Side-chain changes in a minibinder against a CamS family protein

How can a small helical protein grip a surface where hydrophobic patches lie scattered among charged side chains and exposed backbone? It must cover the nonpolar atoms while replacing the hydrogen bonds that polar groups lose with their water. This was the problem for a 72-residue minibinder against a CamS sex pheromone family protein from Lactobacillales. All structures and outcomes here are a model's predictions, plausible but never measured.

Target: MKKRKQVITGLALSMLCLLSACQSASLSKSVAGQSQTTNESNSKMKTNKSTLSASYYPAALSDGKYPLSESRGMLASRTTQANIENLERGLYELMKNTYSSEQYTLREGTLLSEDTLSKWLKPKSEENPEGLNPEASNAKERNQFKPRPLNSILEYNLLQKDNDQYQLKAITIALAMNCEDTFRSDGKEEKVAISREDALQSGKSLAEEVVKRIRQQEEYKKVPVQIALFYNRKSDSMAGGNFMAESVANAGNSLGNWVDYNRQSIVYGVDTPPKEEDNASFTRFRSEIESFFPQLSGLVGVGLYDNKRLIGIDFTINVPFAGYTENIALVQHTIASLEAIYPKDLQMSIKVKSAGHLAATISRGAGQGQFQYVVY

Starting binder: LKRKDYNLKLSEEQLEDYLREVTQLFIDQLTYLFTRNPEGFDDDEEYVLDQIINNYRNQVELYTAIYEFGKR

Here is the predicted structure of the unmutated complex.
């Protein structure tokens, strides 16, 4: 115990000393992501020579290189890892529901530069008329305070090949909405919740403004725009937020009707799941792993629910001294246990970790039936 | 964080992994903010910095609280 706590403290201090060493990695990413002129870049684009299954988009390349996302860079700088992962994975799935991965090629967003996003994410002011967040509050009273609703924006582009040239066919945008802000007055601070309903209403208004701005550029006047609204989770959770709604502005039009979502992520053992039996399933699974592998050091499960129905689970299994053959046996038992406990069509992802290293992965897509795995 | 609400046990190895991941994200986020604002911060960059620090603190406190609860 004492030696482990001393090591943890030492790790935190060592990480603080590394701050100056990390600058080059971030600068490298920014420079490598420099945007191309959109018309010429579209016409010269190629796809990867090899693609994954039909469940994934082919990736678009520029001069044989994968372009970096400026919007993703800003998103990743502004929230927790759990929010980033849920937003990116969730938007990818929403995008595929509208634009089939069999018909479209994915490109990192090129419309929203870092410079544009820097202006848009700031409060509106005389010095920053492009701000999407409301003018900064100077309210002295809590009841006059207006919280900042917009956290970040993520953009993707969808392309199709027409007569040997790639054409921009759709723009997909996520607006990540804050779940809280901080009121400050007279040296005091107070956390102010932004309700899901308020975040949704603000998000819908901001989505209309974003589409309007996109339509101001001749190149994008007739390009469909999909907007999805994400509700960030508080940073005192192991789980991320979820999407609340989406809408599509067809070519030349404003946004259509909103499709609403009622999704939540549940950390088993920490959060209350919508269905009580899901705690029992998690406990049963934990017991199966513990009885098989007594050195199991931990199991974490995060369930995704849609309208109170479980639609996916991510597990992390930690084992301290698993060798290659022990990991194979653990993977075999894990798959058998999952098949016995959980519905056959449930989307699942399992990471097996040992001493800070990834020892195995197990996955099954929704409706796929069989698990896939790699033991390292 | 409330002391008795956890029914989740973290090992020391899990705590170390989570703290390492959270600390690396914190470093990356600080690096991004400082390298994009070499002339200094206005109130908006200070707002973003406060959010980065608060997220880091909340995550560290959460994982530590879950770990300490699970030892009981």

Each trial altered the template, meaning the best design so far.

Trial 1 made T23I in the binder's first helix, where threonine had no steady target contact. The variant ranked far worse, and the model could not place it reliably. The contacts did not explain why.

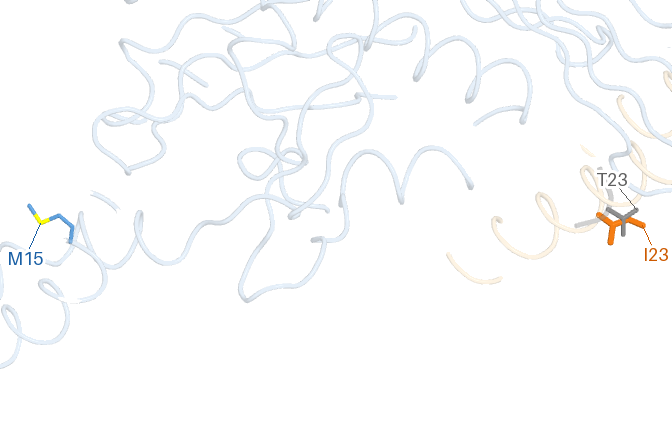
T23I with target M15, showing the old side chain in gray, the new in orange and the target's in blue. Here and below, any dashes link polar atoms that lie close in one sampled model; only those that persist from model to model count as bonds in the text.

Trial 2 made Q29H in the same helix. Glutamine had hydrogen-bonded to the backbone of target A76 and T79 and rested against S77. Predicted affinity decreased sharply, and no dependable binding mode remained. A rigid ring probably could not reproduce the flexible amide's bonds.

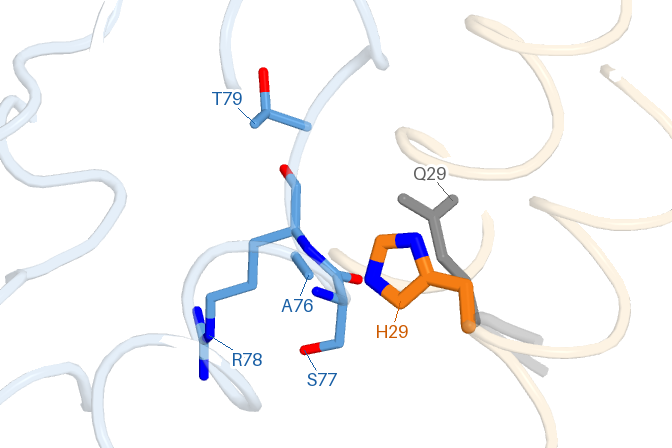
Q29H, overlaid on the template's pose, with target A76, S77 and T79.

Trial 3 made N7K in the binder's opening loop, where asparagine lay against target G269 in a backbone-to-backbone hydrogen bond. The variant ranked better and became the template. Lysine kept both contacts, so nothing local explained the gain. Elsewhere, binder E46 met target R4, and binder R72 formed a salt bridge with target E290 while approaching the like-charged R286.

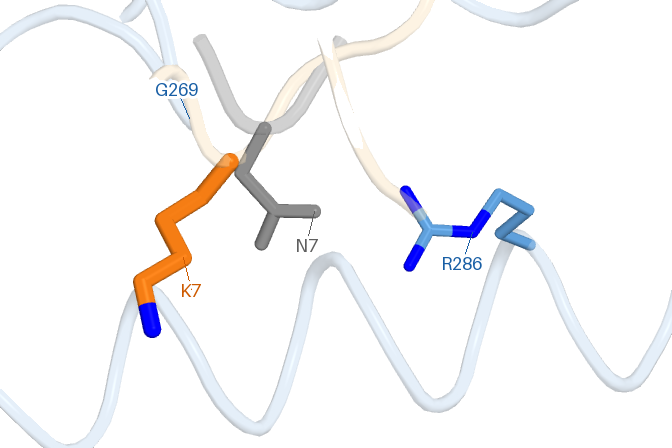
N7K with target G269 and R286.

Trial 4 combined N54R+R72Q. In the second helix, N54 had grazed target T182, R184 and S235, while the terminal R72 lay by target E290 and R286. By the model, this variant was much less likely to bind. Its placement was uncertain, and this trial alone could not apportion the loss.

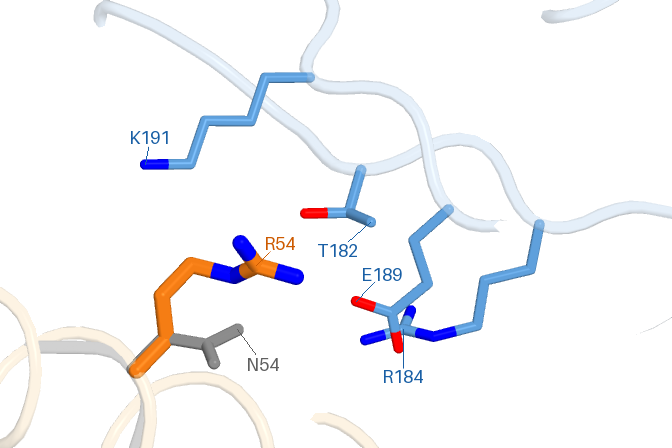
N54R, overlaid on the template's pose, with target T182, R184, E189 and K191.

Trial 5 made N54R alone, replacing the same lightly engaged asparagine. It ranked far worse, with no reliable placement, so this change was enough to harm the template. Perhaps the long, positive side chain was hard to accommodate near target R184 in this sequence context.

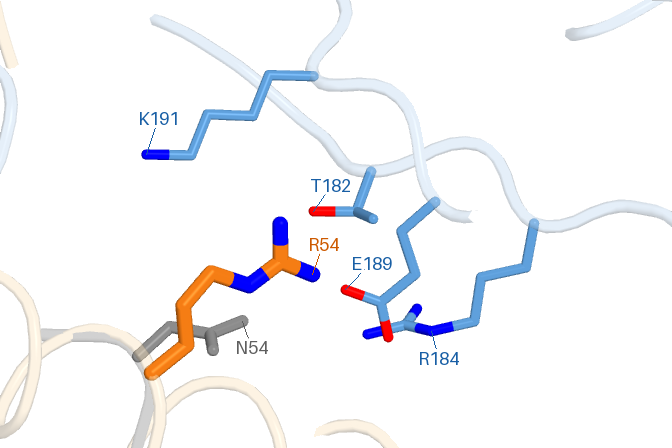
N54R alone, overlaid on the template's pose, with target T182, R184, E189 and K191.

Trial 6 made K4W+L8A in the opening loop. K4 had only brushed target V270, whereas L8 nestled against M238, G269 and V270. The modelled interface deteriorated greatly. Tryptophan found no steady partner, and alanine kept the backbone bond to target G269 but lost M238 and V270. Binder S11 and Q59 gained hydrogen bonds, while R72 lost its salt bridge. Lost hydrophobic packing was a plausible cause, though neither change was tested alone.

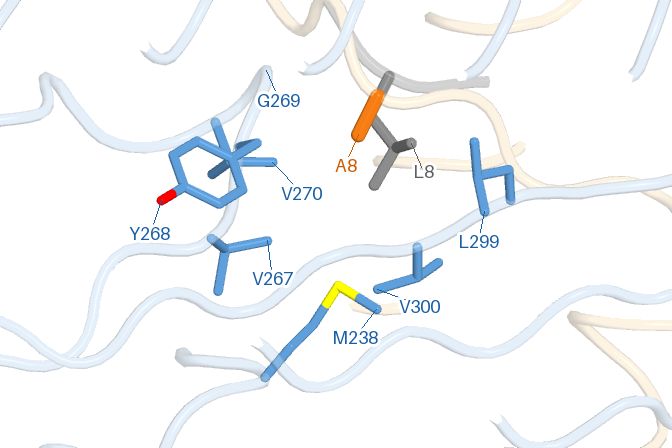
L8A with target M238, G269, V270 and V300.

Trial 7 made R36W in the first helix, where arginine touched target K29 and formed a salt bridge with E114. The variant was expected to be a weaker binder. Tryptophan lay against target A25, S28, K29 and E114 and hydrogen-bonded to the A25 backbone. This apparently did not repay the loss of the charge pair, or of another between binder E46 and target R4.

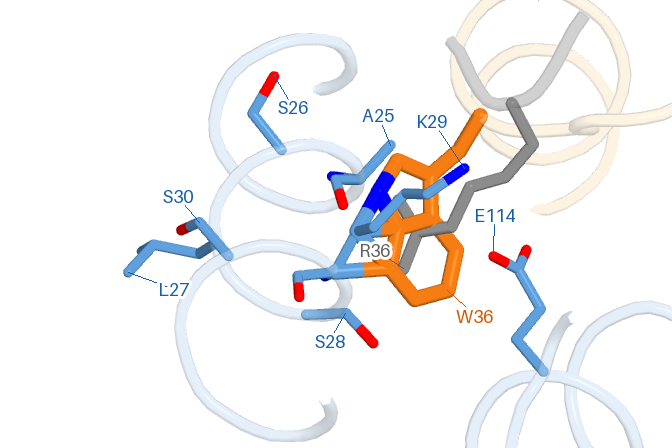
R36W with target A25, S28, K29 and E114.

Trial 8 made E45Q+R72Q, neutralizing residues that had formed salt bridges with target K122 and E290, respectively. Predicted affinity decreased steeply, and the model settled on no convincing complex. Weaker charge attraction may have been responsible, but the two changes were not separated.

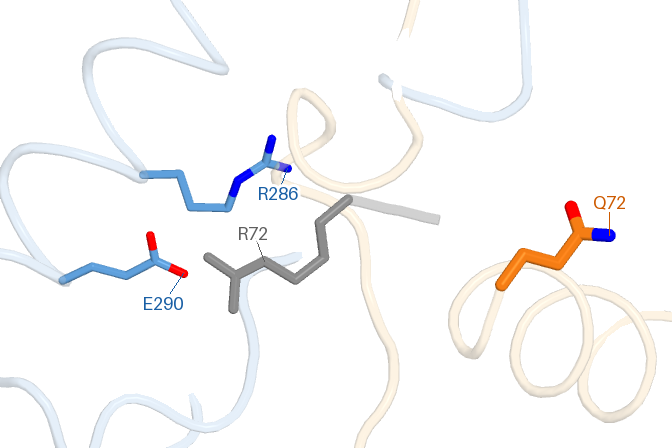
R72Q, overlaid on the template's pose, with target R286 and E290.

Trial 9 made N55Q in the second helix. Asparagine had sat against target T80 and S235, hydrogen-bonding to the latter. The variant ranked far worse and could not be positioned with confidence. Since the amide was retained, the extra length was the likely difficulty.

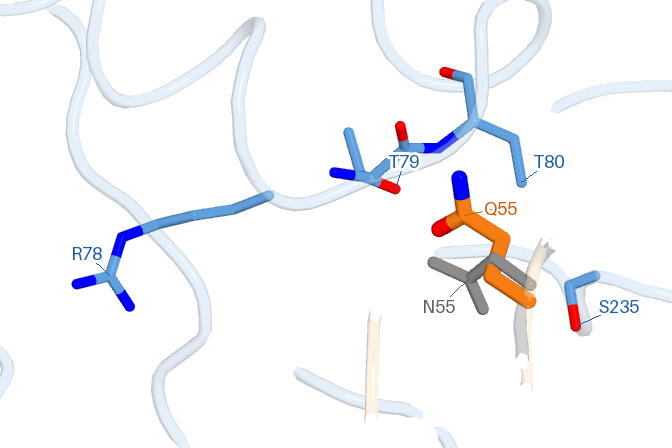
N55Q, overlaid on the template's pose, with target T80 and S235.

Trial 10 made Q29Y, replacing the amide that bonded to the backbone of target A76 and T79. Binding became much less likely, by the model, and the new contacts were uncertain. Like histidine, tyrosine probably had the wrong shape to satisfy those backbone groups.

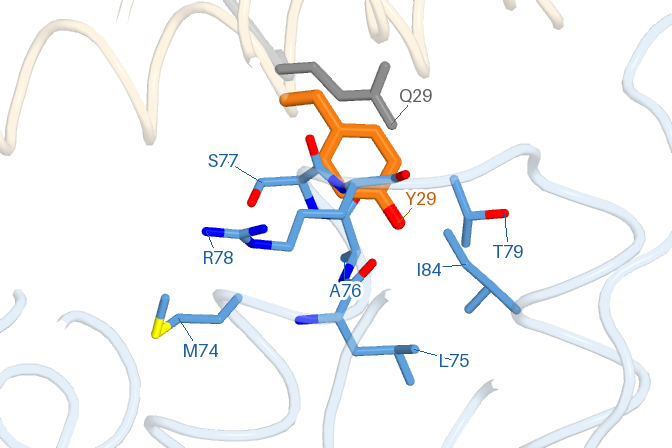
Q29Y, overlaid on the template's pose, with target M74, A76, S77 and T79.

Trial 11 made T31V+I52H, one change in each helix. T31 had skimmed target L19 and L27, and I52 had skimmed target S77. The variant ranked far worse, with no trustworthy placement. Such marginal contacts offered no explanation.

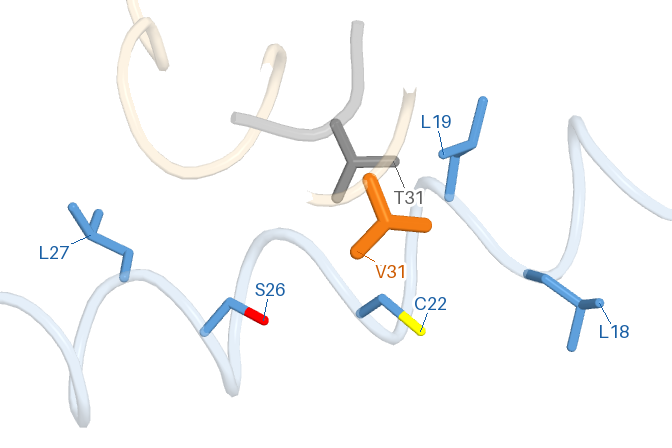
T31V with target L19, C22 and L27.

Trial 12 repeated Q29H, now alongside K7, again replacing the glutamine bonded to target A76 and T79. Predicted affinity decreased greatly, and the binding mode was unresolved. The apparent preference for glutamine therefore held on both templates.

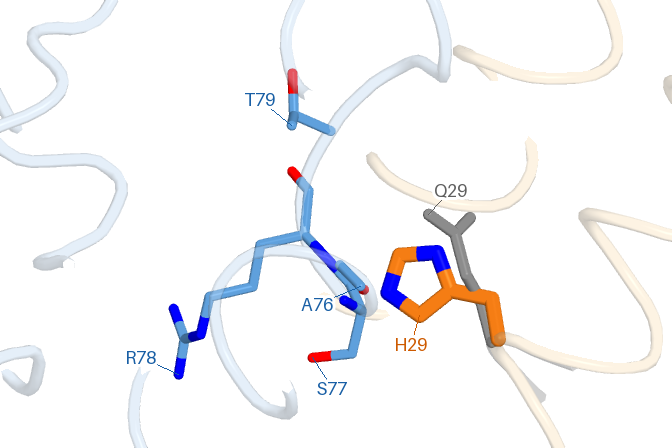
Q29H, overlaid on the template's pose, with target A76, S77, R78 and T79.

Trial 13 made E13L+N55L. In the first helix, E13 had lightly touched target S297, N318 and P320, while binder N55 hydrogen-bonded to target S235. The result was expected to be a much weaker binder and had no clear placement. Leucine's side chain cannot hydrogen-bond, so the loss was consistent with position 55 needing a short amide, although E13L may also have contributed.

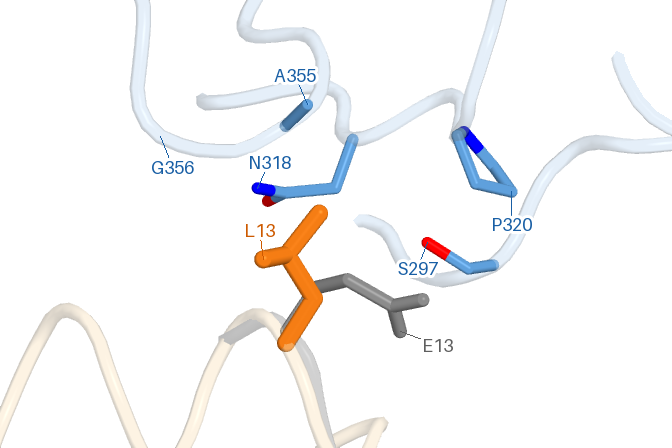
E13L, overlaid on the template's pose, with target S297, N318 and P320.

Trial 14 made V48Q+N54R in the second helix. V48 had grazed target R78, and N54 had grazed target T182, R184 and S235. The modelled interface improved, and both changes were kept. Q48 still only brushed target R78, but R54 lay against target T182 and formed a salt bridge with E189, despite the nearby positive R184. Binder Q59 gained hydrogen bonds to the backbone of target S235 and S237, while binder S11 and N55 lost their packing against target S297 and T80, respectively. Because N54R alone had ranked far worse on the same template, V48Q evidently made the arginine acceptable, though its contacts did not show how. V48Q was never tried alone.

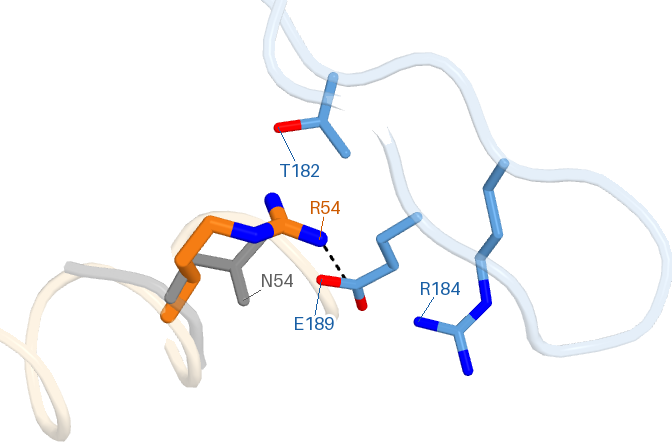
N54R with target T182, R184 and E189.

The best design overall carried N7K+V48Q+N54R. It ranked far better than the start, and its interface was predicted with confidence.

Final binder: LKRKDYKLKLSEEQLEDYLREVTQLFIDQLTYLFTRNPEGFDDDEEYQLDQIIRNYRNQVELYTAIYEFGKR

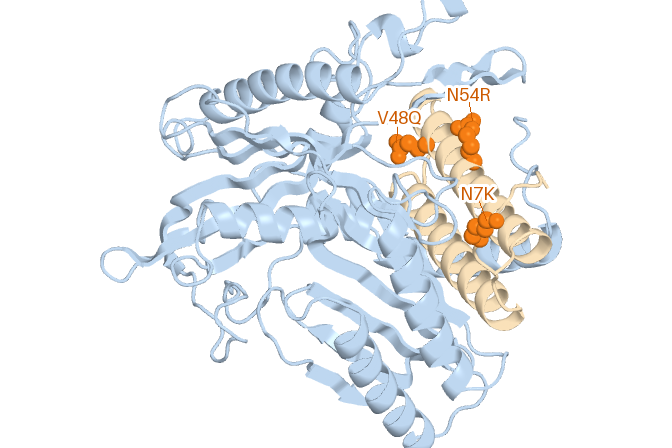
The final complex, with the target pale blue, the binder pale orange and side chains that differ from the start as orange spheres.

Against this target, the predictions favored closely fitted amides: binder Q29 at the backbone of target A76 and T79, and binder N55 at target S235. The favored design also covered the target's hydrophobic M238, V270 and V300 with L8, supported by the unvaried Y6, Y18, L62 and Y63. Complementary charges completed the interface, notably binder R36 with target E114, binder R72 with target E290 and, in the presence of Q48, binder R54 with target E189. Lysine was preferred to asparagine at binder position 7, where the backbone made the hydrogen bond.

The predictions argued against rings at binder position 29, a longer amide at 55, tryptophan at 36, isoleucine at 23 and R54 without Q48. Less certainly, because the changes came in pairs, they disfavored shrinking L8, placing leucine at 55, and neutralizing E45 and R72 together.